Nanobody edits against a phage tail assembly chaperone

A helical glycine, with no side chain to cover its backbone, is the most distinctive residue of this site. The target is phage tail assembly chaperone protein E (or 41 or 14) from Burkholderiales, possibly a single domain.

Target sequence: MTSTTPPTAATVEEATTPAPADNTIILDTPLQRGTTTIAEITLRKPSAGELRGLSLQRLHQADTDEILKLLPRITTPTLTPPECARLDPADLSEAGGHIISFLLKKAVRESVLQTA

Starting nanobody: EVQLLESGGGEVQPGGSLRLSCAASGFTVSDNLMSWYRQAPGKQREWVSYISDEGITGYAESVKGRFTISRDNAKNTLYLQMSSLRAEDTAVYYCAKILDLKYIFRYNEDYAVWGQGTLVTVKP

Folding the sequences together gives this model.
Amino acid sequence: MTSTTPPTAATVEEATTPAPADNTIILDTPLQRGTTTIAEITLRKPSAGELRGLSLQRLHQADTDEILKLLPRITTPTLTPPECARLDPADLSEAGGHIISFLLKKAVRESVLQTA
Amino acid sequence: EVQLLESGGGEVQPGGSLRLSCAASGFTVSDNLMSWYRQAPGKQREWVSYISDEGITGYAESVKGRFTISRDNAKNTLYLQMSSLRAEDTAVYYCAKILDLKYIFRYNEDYAVWGQGTLVTVKP
């Protein structure tokens, strides 16, 4: 009596077209950190505290300075402000798109959470 | 079939106004993030403005205060009201249904459905 079939999860995950995670940017221009190369970064939705000191209006307008202030707070690996300032413009533009995606559906709810 | 048909382009004097229209079929404009882009001769296509499904709008710095994006849900139509036009606004203007928001500012034609474009010429 065969009670188990080998799981195929590993072979499914090894399928030929792995997509990056929804919040992950594969950098067109990797960042150099000493001997380490950062080839991708993952963004997460900011908490209300992480938006402190930032203008939601300027973030909605894709303001470069505002995006650069937010990125060190929400990136994995955590990027320093100088590293963010050295991002390829194409990678920065993609980061802006992710940030807008986080904010467009949740701006009012983030304000409510801030008061909780 | 998803289609976008731009209209309203033409020649205008500096300081003039135009209203561009984008008639959509095959999907509901108000359920989607819609955007305008433009492409000047010899330049890459650039983002101009968006309106989200919730009605939140954004504008490129070069057009802020002069252009207004809007929609008419009953007509399933997107608009771009352009005023205070300048020679640098001369371009083919494209309406787009955005398929992946992360590429809205980083132009990639594969992540939107495009119209055919309408030419705006601002003559000196």
């Amino acid at each position: 009596m065969t009670s188990t079939t080998p799981p195929t999860a590993a072979t499914v995950e090894e399928a030929t077209t792995p997509a990056p995670a929804d919040n992950t940017i594969i950098l067109d221009t990797p960042l150099q950190r000493g001997t380490t190369t950062i080839a991708e970064i993952t963004l997460r939705k900011p908490s209300a505290g992480e938006l402190r000191g930032l203008s939601l209006q300027r973030l909605h307008q894709a303001d470069t300075d505002e995006i650069l202030k937010l990125l060190p707070r929400i990136t994995t690996p955590t990027l320093t402000p100088p590293e963010c300032a050295r991002l390829d413009p194409a990678d920065l533009s993609e980061a802006g798109g992710h940030i807008i995606s986080f904010l467009l559906k949740k701006a009012v709810r983030e304000s409510v959470l801030q008061t909780a | 079939e998803v289609q976008l048909l731009e209209s309203g382009g033409g020649e205008v004097q500096p300081g003039g106004s135009l209203r561009l229209s984008c008639a959509a079929s095959g999907f509901t404009v108000s359920d989607n993030l819609m955007s305008w882009y433009r492409q000047a001769p010899g330049k890459q296509r650039e983002w101009v403005s968006y309106i989200s499904d919730e009605g939140i709008t954004g504008y490129a710095e070069s057009v802020k205060g002069r252009f207004t994006i809007s929609r008419d849900n009953a007509k399933n139509t997107l608009y771009l009201q352009m005023s205070s036009l300048r020679a640098e606004d001369t371009a083919v203007y494209y309406c787009a249904k955005i398929l992946d928001l992360k590429y809205i500012f980083r132009y990639n034609e594969d992540y939107a459905v495009w119209g055919q474009g309408t030419l705006v010429t601002v003559k000196p």

Initially, binder Phe105 in CDR3 covers that glycine, target Gly97, while binder Arg106 faces an acidic patch and CDR2 meets target His60, Gln61 and Leu104. All structures and outcomes here are computed, with no affinity measurements behind them. Edits are always in the binder, and each mutant is compared with the parent sequence, the best design so far.

1. What do Leu101→Ile, Lys102→Arg and Arg106→Asn do together in CDR3? Prediction: They are expected to reduce affinity. In the parent sequence, Leu101 touches target Ser101 and Leu104, Lys102 meets target His98, and Arg106 forms salt bridges. The mutant cannot be placed reliably, so its contacts are unknown, and it is dropped.

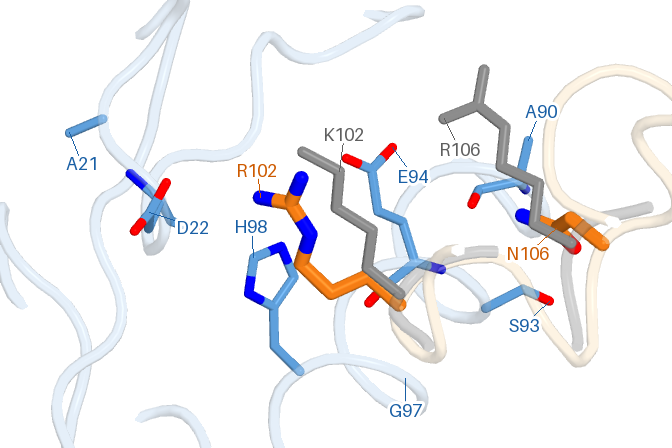
Arg106→Asn and Lys102→Arg overlaid on the parent pose near target Glu94 and His98, with old side chains gray, new ones orange and target residues blue. Here and below, any dashes link polar atoms that lie close in one sampled model; only those that persist from model to model count as bonds in the text.

2. What about Arg106→Asn alone? Prediction: The predicted affinity is lower. Neutral asparagine cannot reproduce the salt bridges to target Asp28, Asp91 and Glu94, and no dependable pose emerges. This parent sequence probably relies on that charge pairing, and it stays unchanged.

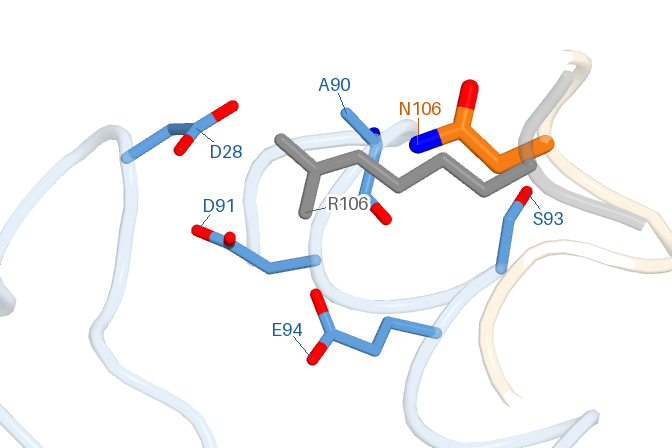
Arg106→Asn overlaid on the parent pose near target Asp28, Asp91 and Glu94.

3. How does Leu33→Phe in CDR1 fare with Leu101→Ile and Lys102→Arg? Prediction: This mutant is predicted to bind more tightly. Leu33 only grazes target Leu104, whereas the larger ring reaches the hydrophobic cluster of Leu104, Val108 and Val112. Ile101 trades target Leu104 for Ile100 and Val112, hydrogen bonding backbone to backbone with the latter, and Arg102 adds target Leu113. The pose shifts, giving up some CDR2 and framework contacts while binder Leu99 and Asp100 bond to the backbone of target Gln114. All three edits are kept, with the credit shared.

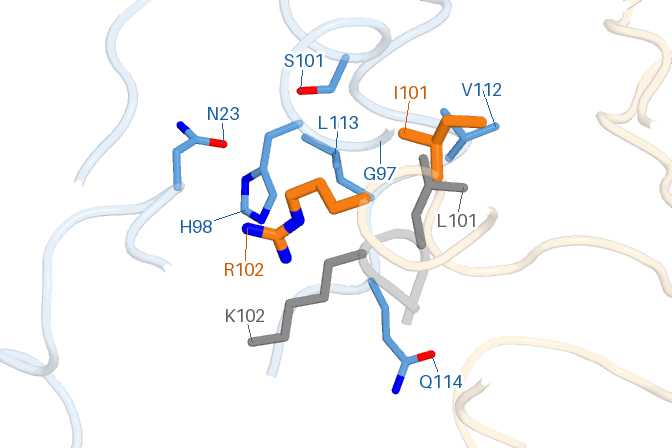
Lys102→Arg and Leu101→Ile near target His98, Val112 and Leu113.

4. What follows from Tyr111→Lys in CDR3? Prediction: The predicted effect is positive. Tyrosine rests against target Gln114, while lysine hydrogen bonds to it. A flexible donor plausibly suits this polar residue better than a ring does. Lys111 is carried forward.

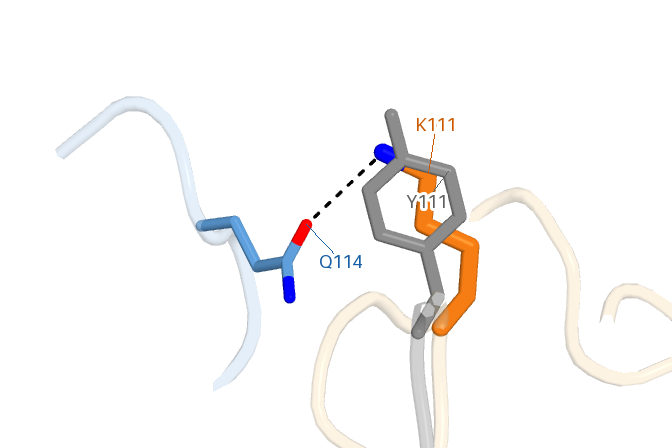
Tyr111→Lys beside target Gln114.

5. What does Arg106→Asn do in this background? Prediction: Expected affinity is about the same. The salt bridges give way to a hydrogen bond with the backbone of target Ala90. Contacts gained since mutant 2 may make the charge dispensable. The parent sequence keeps Arg106.

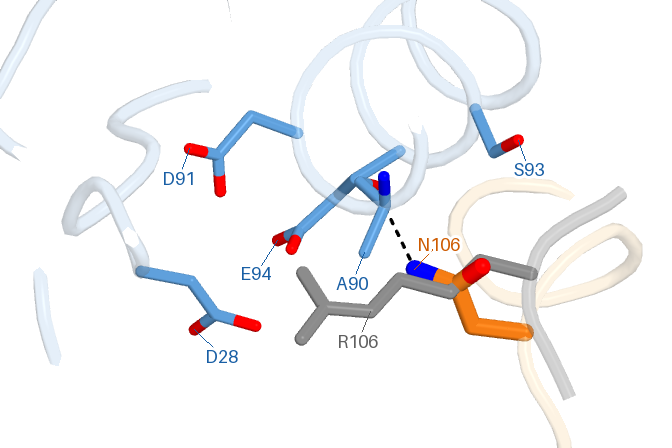
Arg106→Asn near target Ala90, Asp91 and Glu94.

6. How do Arg102→Ile and Ile104→Tyr in CDR3 fare? Prediction: They are predicted to impair binding greatly. Arg102 lies along target Gly97, His98 and Leu113, and binder Ile104 just brushes that glycine. Lost reach or added bulk could be responsible, but there is no trustworthy pose to consult. Neither edit is kept.

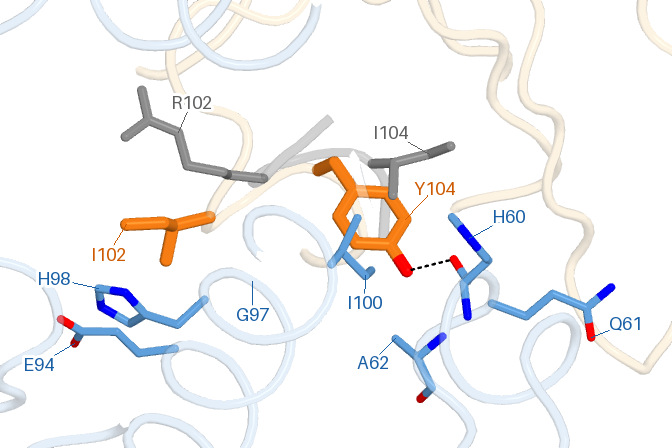
Arg102→Ile and Ile104→Tyr near target Gly97 and His98.

7. What is the effect of Ile101→Leu with Phe105→Tyr? Prediction: Computed affinity is much lower. Phe105 fits against target Ala62, Ser93, Gly96, Gly97 and Ile100, a mostly nonpolar surface where a hydroxyl may be costly to bury. The mutant's placement is uncertain, and Leu101 could equally be at fault. Both edits are discarded.

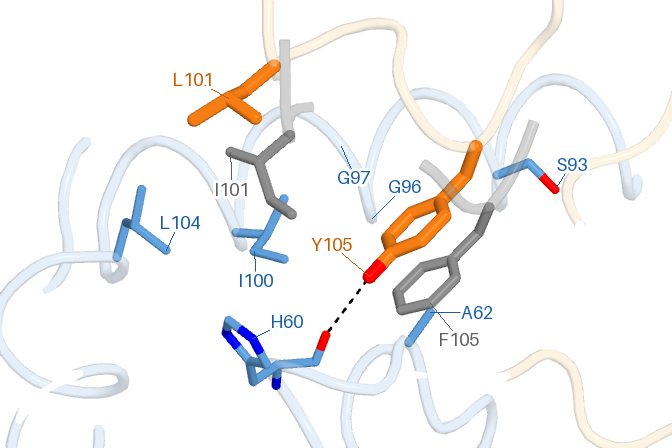
Phe105→Tyr and Ile101→Leu near target Gly96, Gly97 and Ile100.

8. What happens with Tyr50→Arg in CDR2, plus Ile101→Phe and Phe105→Trp? Prediction: The predicted effect is strongly negative. Tyr50 hydrogen bonds to the backbone of target His60 in the parent sequence. Arginine puts a charge there, and the bulkier CDR3 residues may crowd the target helix, though no reliable pose confirms this. The parent sequence stands.

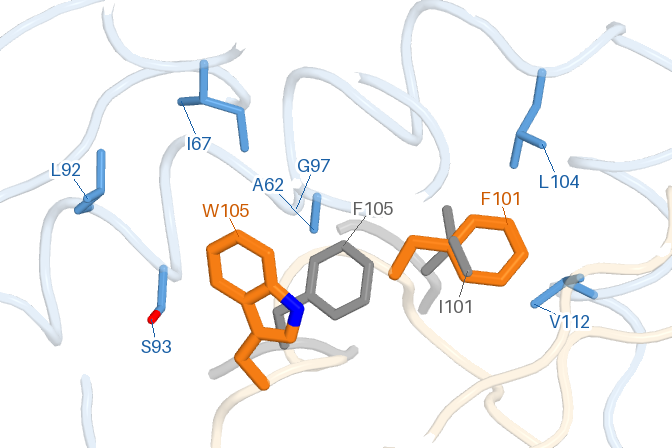
Phe105→Trp and Ile101→Phe near target Ala62, Gly97 and Val112.

9. What about Ser30→Gly in CDR1, Asp53→Ser in CDR2 and Asn108→Tyr in CDR3? Prediction: They are expected to enhance affinity. Tyr108 hydrogen bonds to target Glu94, where asparagine has no lasting contact, although Arg106 loses its salt bridge to target Asp91. Position 30 still lacks a steady partner, and position 53 still skims target Val108. No edit is isolated, and all are retained.

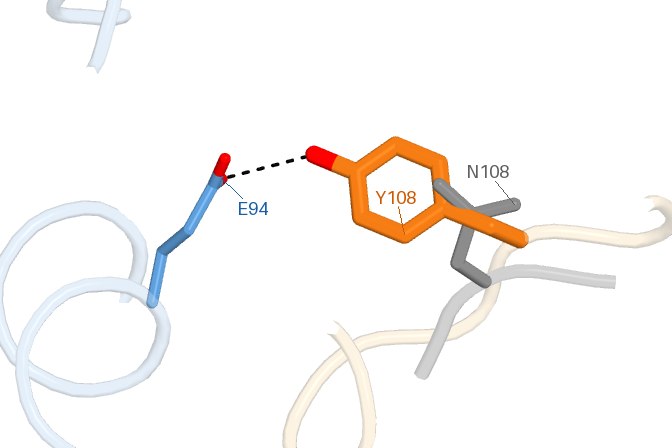
Asn108→Tyr beside target Glu94.

10. What does Ile101→Leu do alone? Prediction: The mutant is predicted to bind far more weakly. Leucine preserves the contacts with target Ile100, Ser101 and Val112, including the backbone bond, and adds Leu104, so the contacts do not explain the loss. Isoleucine's branching near the backbone may steady the loop. Ile101 stays.

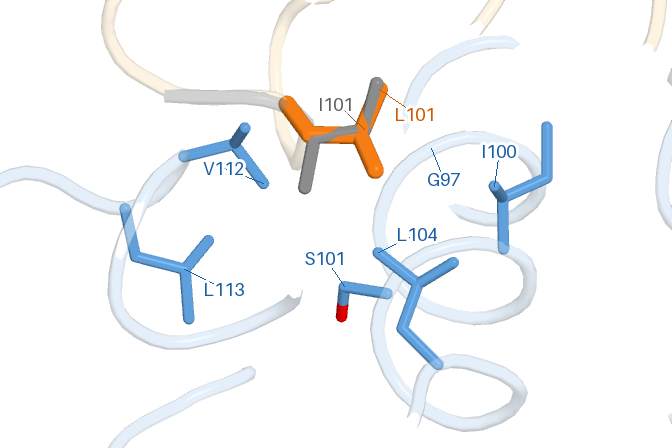
Ile101→Leu among target Ile100, Ser101, Leu104 and Val112.

11. How do Ser53→Thr, Arg102→Thr and Arg106→Leu fare? Prediction: They are expected to reduce affinity sharply. Thr53 changes little, the shorter Thr102 loses target Leu113, and Leu106 lies against the acidic patch without salt bridges. The pose moves: binder Lys97 gains target Thr115, but Phe33 leaves target Val108 and Ile101 loses its backbone bond to target Val112. These losses probably outweigh the gain, and the mutant is dropped.

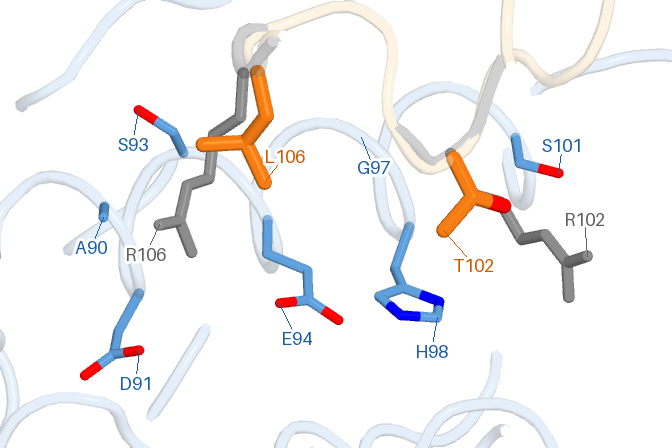
Arg102→Thr and Arg106→Leu near target Ala90, Glu94 and His98.

12. What results from Arg106→Asn with Tyr108→Phe? Prediction: The pair is predicted to improve binding. In place of salt bridges, Asn106 hydrogen bonds to the backbone of target Ala90 and Glu94. Phe108, lacking a hydroxyl, lets go of target Glu94, and Arg102 gains a bond to the backbone of target Asp22. Given mutants 2 and 5, asparagine's value seems to depend on its surroundings. Both edits join the parent sequence.

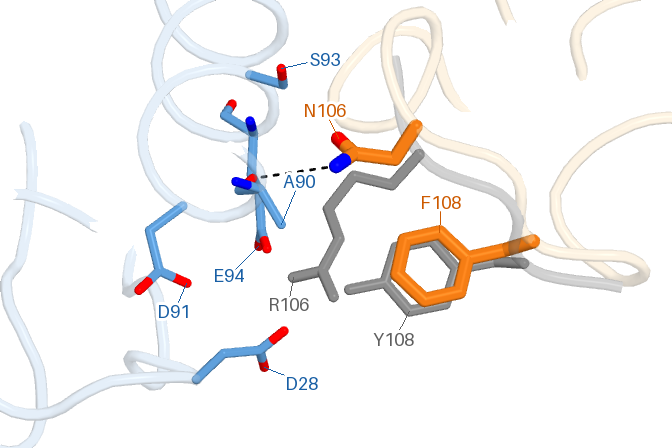
Arg106→Asn and Tyr108→Phe near target Ala90, Ser93 and Glu94.

13. What about Ser53→Arg with Leu99→Phe and Phe105→Asn in CDR3? Prediction: Modelled affinity is far lower. In the parent sequence, Ser53 sits near target Val108 and Leu99 touches target Gln114. Replacing the ring over the target glycines with a small amide is a plausible cause, but the mutant has no settled pose and the edits cannot be separated. None is kept.

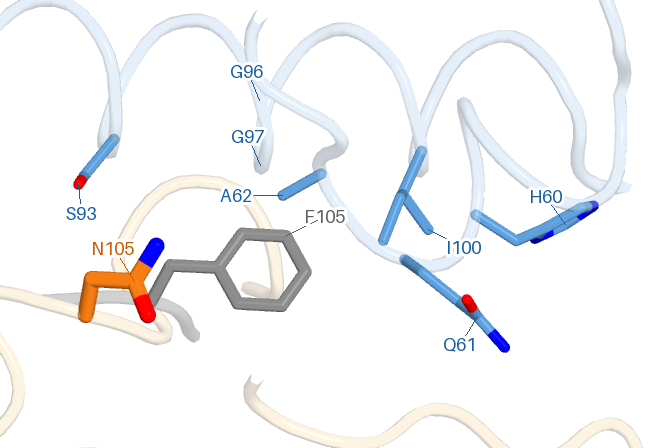
Phe105→Asn overlaid on the parent pose near target Ala62, Gly96 and Gly97.

14. What do Arg102→Lys and Asn106→Arg do? Prediction: They are predicted to impair binding severely. Lys102 forms a salt bridge with target Asp22, and Arg106 regains the acidic patch. However, position 102 loses target Leu113, Ile101 loses its backbone bond to target Val112, and binder Asp100 and Asp110 lose contacts with target Gln114. Charge pairing apparently cannot compensate for loosening this stretch. The parent sequence is unchanged.

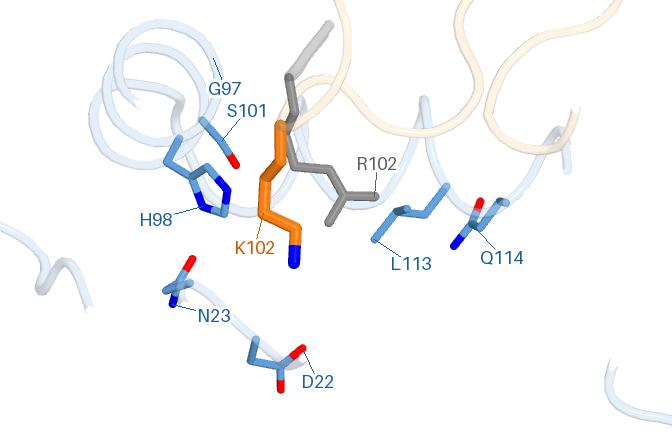
Arg102→Lys near target Asp22, His98 and Leu113.

15. How does Thr57→His in CDR2 fare with Arg102→Tyr and Phe105→Tyr? Prediction: The predicted effect is large and negative. Thr57 hardly reaches target Gln61, so the likelier causes are losing arginine's bond to target Asp22 or adding a hydroxyl over the target glycines. Without a credible pose, this remains inference. The edits are set aside.

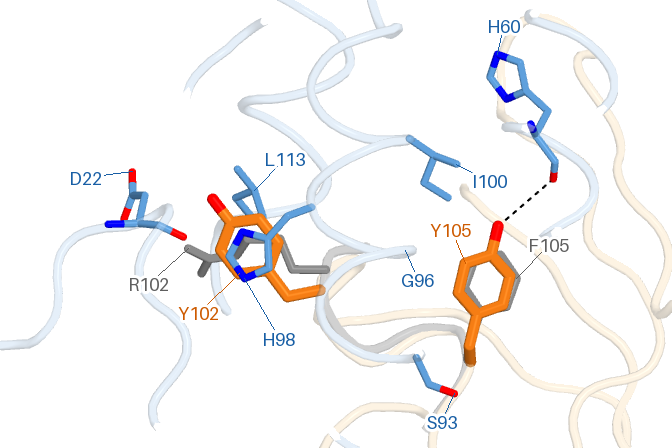
Arg102→Tyr and Phe105→Tyr near target Asp22, Gly96 and His98.

16. What is the effect of Lys111→Tyr? Prediction: The mutant is predicted to bind more weakly. The hydrogen bond to target Gln114 reverts to simple packing, mirroring mutant 4 and suggesting that the bond matters. Lys111 stays.

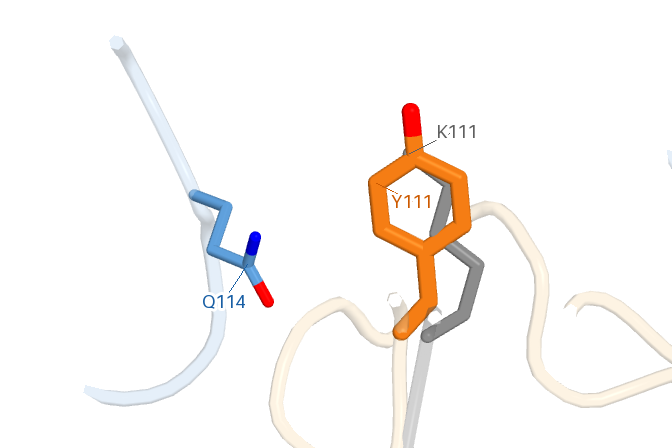
Lys111→Tyr beside target Gln114.

The best design overall is mutant 12, predicted to bind far more tightly than the start. It carries Ser30→Gly, Leu33→Phe, Asp53→Ser, Leu101→Ile, Lys102→Arg, Arg106→Asn, Asn108→Phe and Tyr111→Lys.

Final nanobody: EVQLLESGGGEVQPGGSLRLSCAASGFTVGDNFMSWYRQAPGKQREWVSYISSEGITGYAESVKGRFTISRDNAKNTLYLQMSSLRAEDTAVYYCAKILDIRYIFNYFEDKAVWGQGTLVTVKP

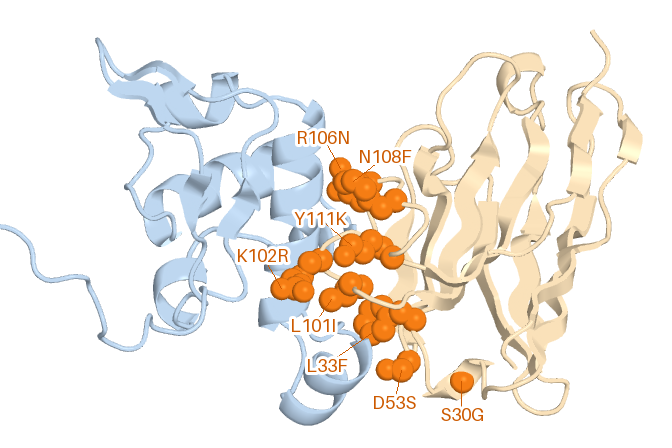
The final complex, with the target pale blue, the binder pale orange and side chains that differ from the start as orange spheres.

The predictions favor a CDR3 that covers the target helix around Gly97 while holding target Val112 to Gln114. Single edits support branched, hydrophobic Ile101 and hydrogen-bonding Lys111 in the binder. Combined edits point less directly to binder Phe105 over the glycines, long Arg102 spanning target His98 and Leu113, and aromatic Phe33 on the hydrophobic cluster. Binder Tyr50 supplies a hydrogen bond to target His60. Position 106 depends on context: arginine is favored initially, and backbone-bonding asparagine later, alongside Phe108.

The predictions disfavor leucine at binder position 101 once the loop lies along target Val112, tyrosine at 111, and salt bridges gained at the expense of backbone bonds. Replacing Phe105 or Arg102 also looks risky: every mutant that does so has much lower predicted affinity, although each carries other edits too.